User: The target is a type II toxin-antitoxin system RelE/ParE family toxin from Bacteroidota, possibly just one domain of it.

Target sequence: MRVNWSKAALSQLEKALDFISGQGFIDYAIEVEDGIVSRIENLPENYNIYPIDKYKNGNDGSFRAFEFNEYRVSYRIKKSEIKILRIRHTSRKPLNY

Starting nanobody, numbered sequentially along the chain: QVQLVESGGGLVQAGGSLRLSCVVSGSISRIYIMGWYRQAPGKQRELVAAINSNGNTYYVDSVKGRFTISKDNAKKTVYLQMNSLKPEDTADYFCNLLQFSSNPRKVWGQGTQVTVSS

Predicted starting complex, target first:
Amino acid sequence: MRVNWSKAALSQLEKALDFISGQGFIDYAIEVEDGIVSRIENLPENYNIYPIDKYKNGNDGSFRAFEFNEYRVSYRIKKSEIKILRIRHTSRKPLNY
Amino acid sequence: QVQLVESGGGLVQAGGSLRLSCVVSGSISRIYIMGWYRQAPGKQRELVAAINSNGNTYYVDSVKGRFTISKDNAKKTVYLQMNSLKPEDTADYFCNLLQFSSNPRKVWGQGTQVTVSS
């Protein structure tokens, strides 16, 4: 089972890391980077340990999310892949999708 | 495929200096943060210094004023100048970066040993 990142998730991680490190919090940017990336890398072996995503309309149980350090990562479990859908700061207004 | 190769380690007397180099090779689309880490025997790997794309720097308190991180974008190289070395700085030194592509992942070098004798 492989991990595929959506363009939205890539852009959102990029913007988060640029924002944090640009504020001068480089050590925190590294912590966020490491925490998000390592959790995503472990998903092929541990994809069911995180809760069903309450913001996904009509969720058949395949859409899940985890939070790390003020960021929420949403993903979908498919037969042969895990798709990373979005990465959003938890202080922002939640969006259903 | 991104590869990182560290060099410049060795044996040095306390109070001495060493300059570590981390050469980045291969295809890379974007580098956000490059970090230097160290791991002493029996200890966990710890962040020592980091530099972002804008040249902003971070240092752990134990090396502030003694170590300087810098980069040469033309050579795709990040440096760690280590002055006033102490026996406590003895460790394997590793550089890393996030390879930011369609599948982001952390890339590590093989490391270079620094041994500081008293």

Expert: Every structure and outcome here comes from a model's prediction of the interface, with nothing measured in a lab.

User: The first trial swaps the binder's Tyr32 to Arg in CDR1 and Pro104 to His in CDR3. What happens?

Expert: Predicted affinity falls sharply. Tyr32 has no consistent contact with the target, while Pro104 rests against the target's Trp5 and Leu10. The variant cannot be placed on the target with confidence, so its contacts are unknown and neither swap can be singled out. The starting design remains the running best.

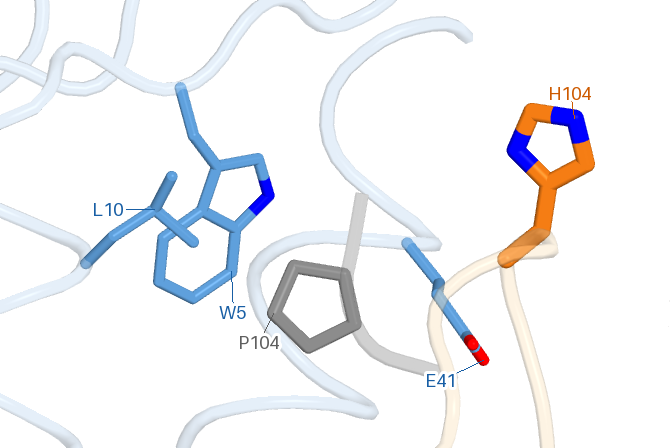
Pro104 to His, overlaid on the earlier pose near Trp5, Leu10 and Glu41, with the old side chain gray, the new one orange and target residues blue. Each close-up shows one of several predicted models, with close polar atoms joined by dashes; a bond that most other predictions lack is treated as absent in the text.

User: What about Ser102 to Phe, in CDR3?

Expert: This swap is expected to hurt. Like the serine, the phenylalanine only grazes the target's Trp5 and Leu10, so the large ring appears to find little to bury itself against. The binder's Asn103 shifts its hydrogen bond to the backbone of target Trp5, and its Arg30 gains a salt bridge to target Asp18. These changes don't clearly explain the loss.

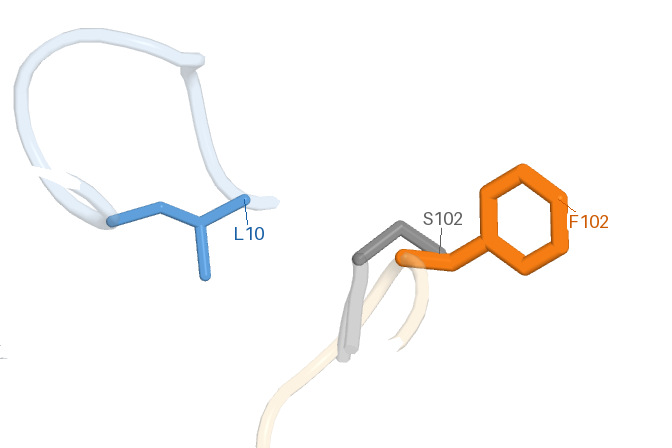
Ser102 to Phe, shown with the target's Leu10.

User: And Tyr32 to Phe together with Pro104 to Leu?

Expert: Predicted binding is far weaker, again with no reliable placement on the target. Leucine is nonpolar, like the proline that lies against target Trp5 and Leu10, but it lacks the ring that restrains the backbone. CDR3 may depend on that restraint, although the change at position 32 could also be responsible.

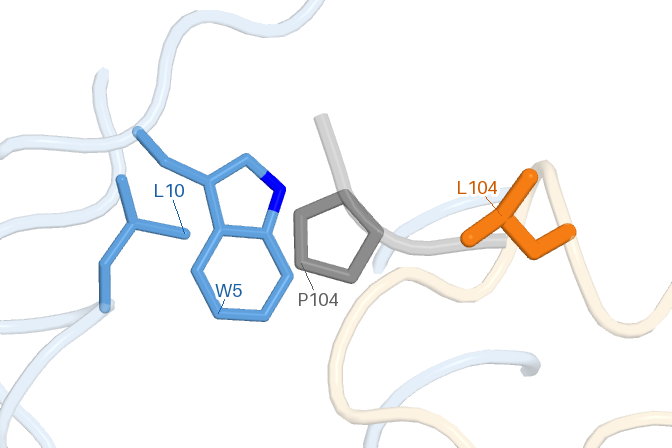
Pro104 to Leu, overlaid on the earlier pose beside the target's Trp5 and Leu10.

User: How does Tyr58 to Arg in CDR2 fare, with Asn103 to Met in CDR3?

Expert: Predicted affinity decreases. Arg58 keeps the tyrosine's contacts with target Ile26 and Asp27 and adds a salt bridge to Asp27. Met103 lies against target Trp5 instead of hydrogen bonding to it. Elsewhere, the binder's Lys106 loses its packing and salt bridge with target Glu33, so the new charge pair may simply be outweighed.

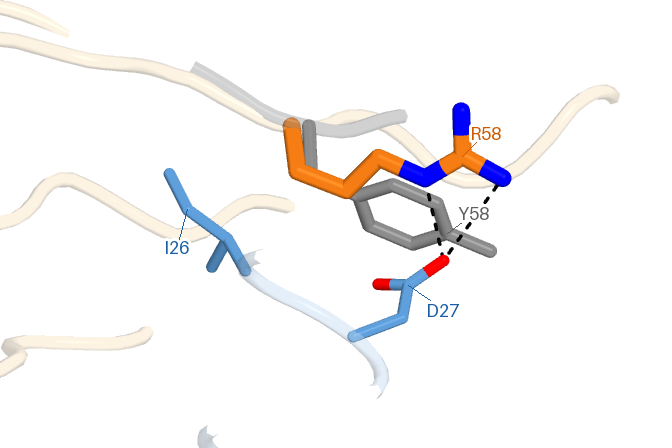
Tyr58 to Arg, next to the target's Ile26 and Asp27.

User: Suppose Ser102 to Ile and Asn103 to Ile are made together.

Expert: That is expected to be a weaker binder. Ile102 makes fuller contact with target Leu10 than the serine does, but Ile103 cannot supply the side-chain hydrogen bond to target Trp5. The binder's Pro104 leaves Trp5 and Leu10, while its Arg105 picks up target Glu33 and Val37. The loop seems to trade contacts unfavorably.

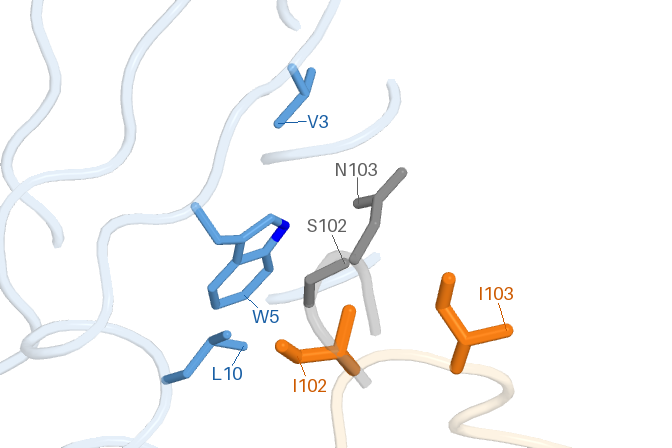
Ser102 to Ile and Asn103 to Ile, with the target's Val3, Trp5 and Leu10.

User: What does Arg30 to Gly do, in CDR1?

Expert: Predicted affinity falls. Arginine's salt bridge to target Glu14 disappears, and glycine puts nothing in its place. The binder's Asn103 and Pro104 also lose their hold on the target's Trp5 and Leu10 patch. The cost could come from the missing charge, a more flexible backbone or those indirect losses.

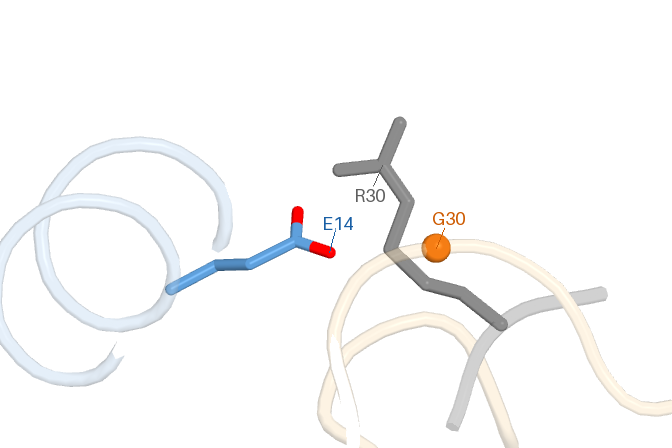
Arg30 to Gly near the target's Glu14, with the old binder overlaid on the new pose.

User: And Arg30 to Ser, paired with Asn56 to Leu in CDR2?

Expert: Predicted affinity rises, and this becomes the running best, with both swaps carried forward. Ser30 also gives up the salt bridge to target Glu14, so that bridge is dispensable in this combination. Asn56 only brushes target Ser21 and Ile26, whereas Leu56 settles against Gly22, whose lack of a side chain lets a nonpolar group approach closely. That could explain the gain, but neither swap is tested alone.

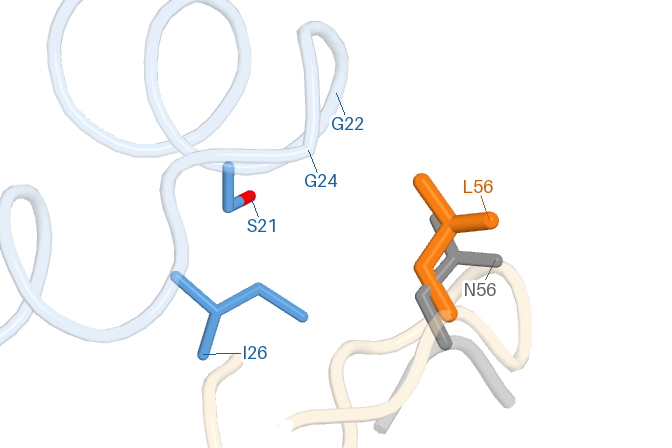
Asn56 to Leu, among the target's Ser21, Gly22, Gly24 and Ile26.

User: From there, what about Leu56 to Val and Thr57 to Phe, both in CDR2?

Expert: The pair is expected to hurt. The shorter valine contacts target Ile26 instead of Gly22, and Phe57 skims Ile26 just as the threonine does. The binder's Asn52 loses its packing against Ile26, and its Ile33 loses target Ala29. The added ring appears to offer nothing in compensation.

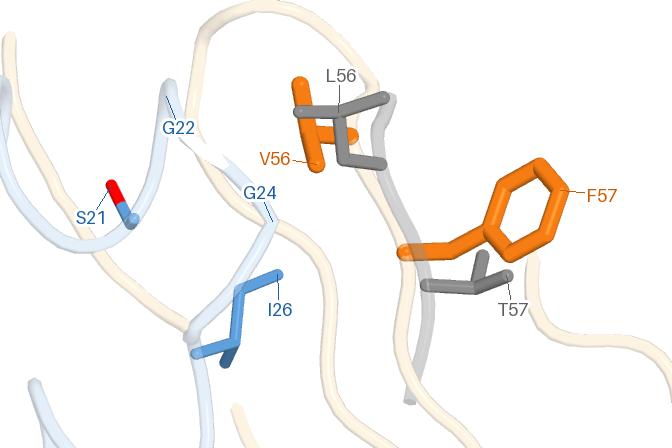
Leu56 to Val and Thr57 to Phe, with the target's Ser21, Gly22, Gly24 and Ile26.

User: What happens with Pro104 to Phe on its own?

Expert: Predicted binding is weaker. The phenylalanine keeps proline's contacts with target Trp5 and Leu10 and extends to Leu13, Glu14, Leu17, Glu33 and Val37. However, the binder's Ser29 loses its hydrogen bond to Glu14, and its Ile33 moves from target Ser21 and Ala29 to Ile26. Touching more of the target is no guarantee of improvement, and proline's effect on loop shape may matter more.

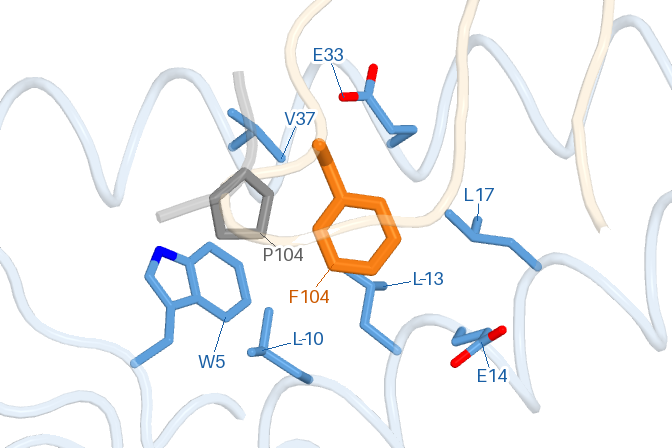
Pro104 to Phe, with the target's Trp5, Leu10, Leu13, Glu14, Leu17, Glu33 and Val37.

User: How about Leu56 to Thr with Pro104 to Ile?

Expert: Predicted affinity decreases. The small, polar Thr56 gives up leucine's snug contact with target Gly22 and sits only loosely near it. Ile104 adds target Leu13 and Val37 to Trp5 and Leu10, but the binder's Ser29 again loses its hydrogen bond to target Glu14. Either swap could contribute.

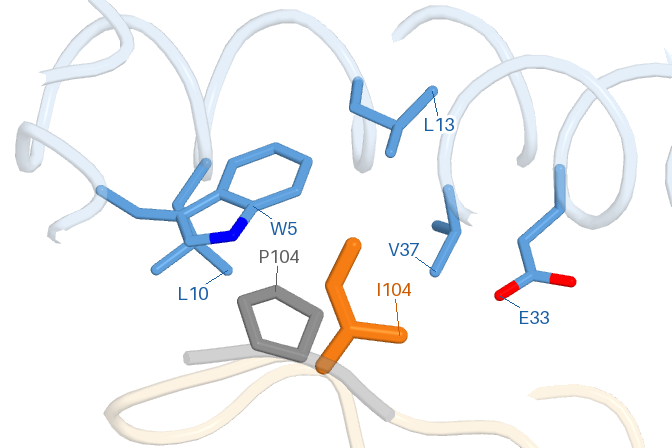
Pro104 to Ile, with the target's Trp5, Leu10, Leu13, Glu33 and Val37.

User: Next is Ile31 to Leu in CDR1, with Asn52 to Leu in CDR2.

Expert: This is expected to be a much weaker binder, and the model finds no dependable arrangement for the complex. In the running best, Ile31 lies against target Glu14 and Asp18, while Asn52 hydrogen bonds to target Ser21 and contacts Ile26. Leucine's side chain cannot make that bond and may fit poorly there, but the two swaps cannot be separated.

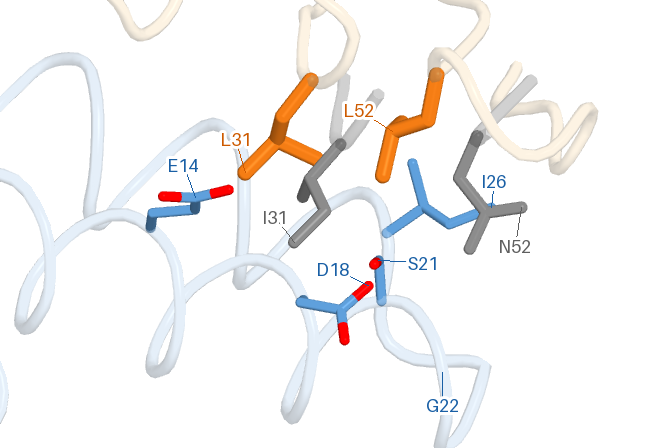
Asn52 to Leu and Ile31 to Leu, with the target's Glu14, Asp18, Ser21, Gly22 and Ile26.

User: And Ile33 to Leu in CDR1, with Phe100 to Tyr in CDR3?

Expert: Predicted affinity falls. Ile33 contacts target Ser21, Ala29 and Ile30, whereas the differently branched leucine keeps only Ala29 and turns toward Leu17. Phe100 covers target Leu13, Glu14 and Leu17, but tyrosine here retains only Glu14. A new backbone hydrogen bond from the binder's Ser102 to target Trp5 apparently cannot offset the lost nonpolar packing.

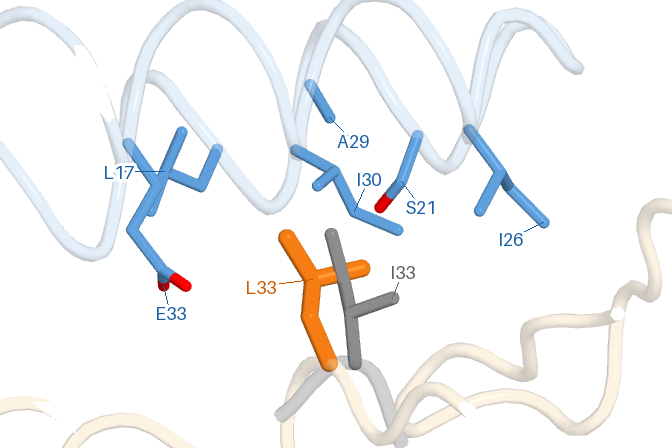
Ile33 to Leu, with the target's Leu17, Ser21, Ile26, Ala29, Ile30 and Glu33.

User: What if Phe100 to Tyr comes with Asn52 to Ser instead?

Expert: Predicted affinity is about the same, and the running best stands. This time Tyr100 keeps target Leu13, Glu14 and Leu17 and adds a hydrogen bond to Glu33. The smaller Ser52 loses the hydrogen bond to target Ser21 and is only in light contact with Ile26. The effects may cancel, or both may be minor. Tyrosine can evidently fit, which casts suspicion on Leu33 in the previous trial.

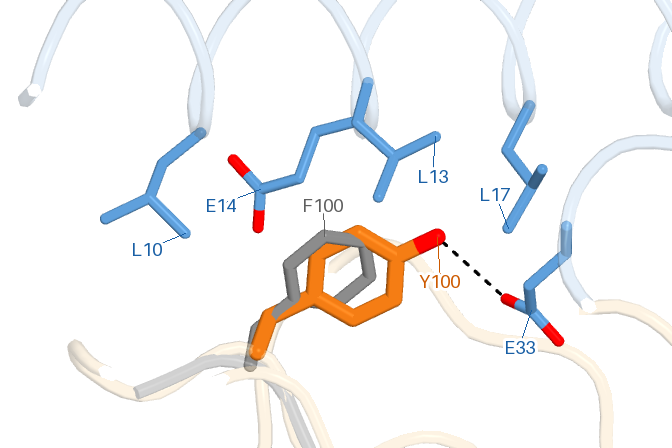
Phe100 to Tyr, with the target's Leu10, Leu13, Glu14, Leu17 and Glu33.

User: What does Leu56 to Trp do?

Expert: It is expected to hurt. The bulky ring rests on target Gly24 and Ile26 instead of Gly22, and the binder's Asn52 gains a hydrogen bond to the backbone of target Ser21. Like valine and threonine, tryptophan misses the close contact with Gly22, which suggests that leucine's size and shape suit this spot.

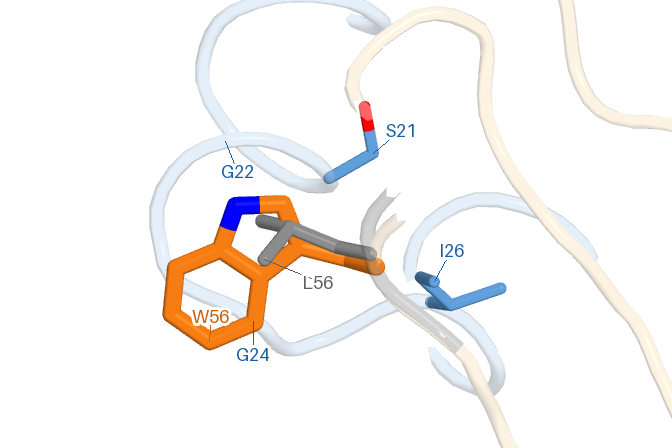
Leu56 to Trp, near the target's Ser21, Gly22, Gly24 and Ile26.

User: How do Pro104 to Ala and Lys106 to Arg fare, both in CDR3?

Expert: Predicted binding is weaker. Alanine keeps target Trp5 but no longer reaches Leu10, while arginine preserves lysine's salt bridges to target Glu33 and Asp34. The binder's Ser29 loses target Glu14, and its Leu98 loses target Val37. With the charge pairing intact, removing proline is the likelier cause, though it is not isolated here.

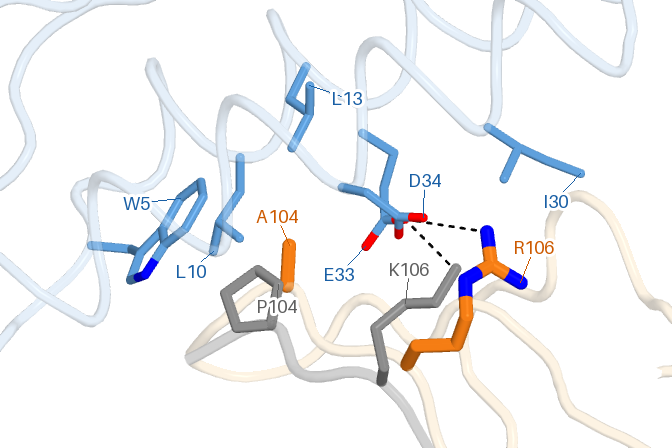
Pro104 to Ala and Lys106 to Arg, with the target's Trp5, Leu10, Leu13, Ile30, Glu33 and Asp34.

User: What about Ile31 to Lys?

Expert: Predicted affinity increases, making this the running best. Isoleucine offers only a nonpolar surface to the target's acidic Glu14 and Asp18. Lysine lies along Asp18 and forms a salt bridge with it, a plausible source of the gain. The binder also shifts: its Phe100 reaches Asp18, its Asn52 hydrogen bonds to the backbone of target Ser21, and its Ile33 trades target Ser21 and Ala29 for Ile26. Its Ser29 loses the hydrogen bond to Glu14, so that bond is not essential.

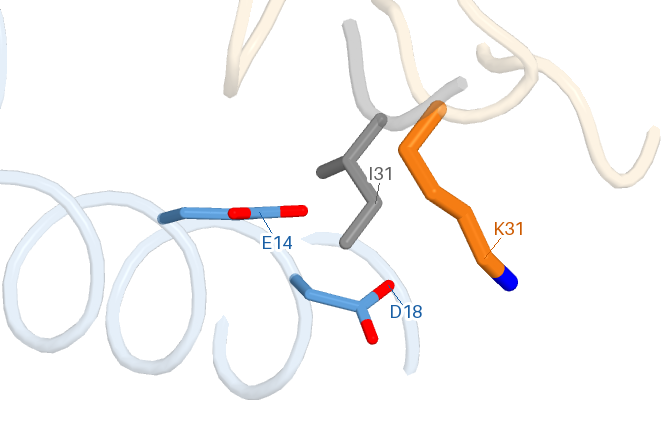
Ile31 to Lys, beside the target's Glu14 and Asp18.

User: And Leu98 to Asn, in CDR3?

Expert: Predicted affinity falls steeply. Leucine lies against target Ile30 and Glu33, while asparagine hydrogen bonds to Glu33 and leaves Ile30. The binder's framework residue Leu47 also loses Ile30, and its Lys106 loses the salt bridge to Glu33. A polar group here seems to disrupt a nonpolar cluster that one hydrogen bond cannot replace.

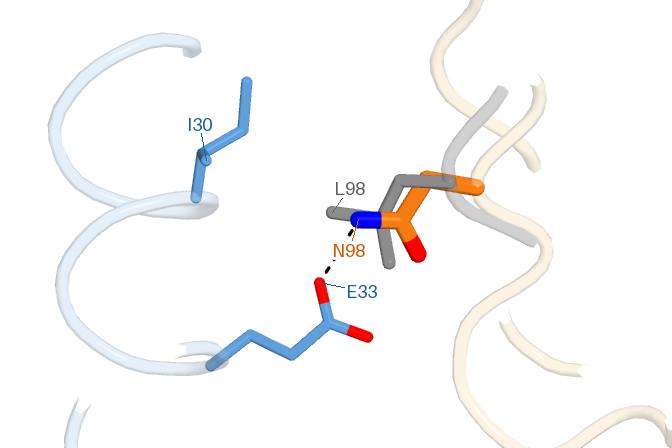
Leu98 to Asn, with the target's Ile30 and Glu33.

User: Which design comes out best overall?

Expert: The one carrying Arg30 to Ser, Asn56 to Leu and Ile31 to Lys. Its predicted binding is far stronger than the starting design's, and its interface is modelled with confidence.

Its sequence: QVQLVESGGGLVQAGGSLRLSCVVSGSISSKYIMGWYRQAPGKQRELVAAINSNGLTYYVDSVKGRFTISKDNAKKTVYLQMNSLKPEDTADYFCNLLQFSSNPRKVWGQGTQVTVSS

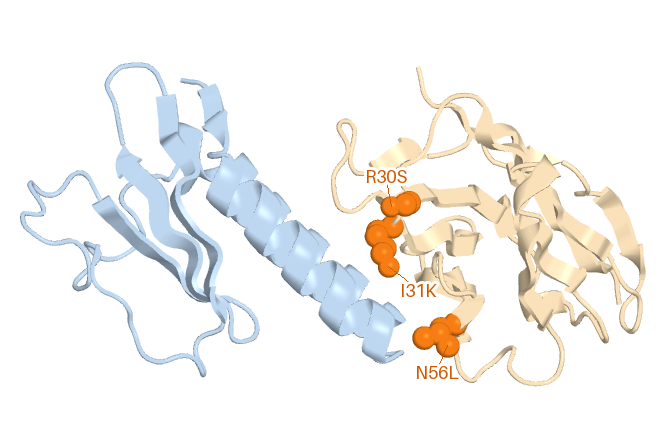
The whole final complex, with the target pale blue, the binder pale orange and side chains that differ from the start as orange spheres.

User: So what does this target want from a binder?

Expert: The predictions favor nonpolar packing on a largely helical face, with positive charges meeting its acidic residues. The binder's Ile33, Leu47 and Leu98 gather around target Ile30, and an aromatic ring at binder position 100 covers the stretch around target Glu14 and Leu17. The binder's Lys31 pairs with target Asp18, and its Lys106 with target Glu33 and Asp34. In CDR2, Asn52 hydrogen bonds to target Ser21, though serine is tolerated alongside Tyr100, and Tyr58 rests on target Ile26 and Asp27.

The predictions also favor keeping the binder's Leu56 and Pro104. Every variant replacing either fares worse, although neither is among the main contacts after the final shift. They argue against a polar side chain like asparagine at binder position 98, glycine at 30 and large rings at 56, 102 or 104, and more generally against adding contacts at the expense of existing packing.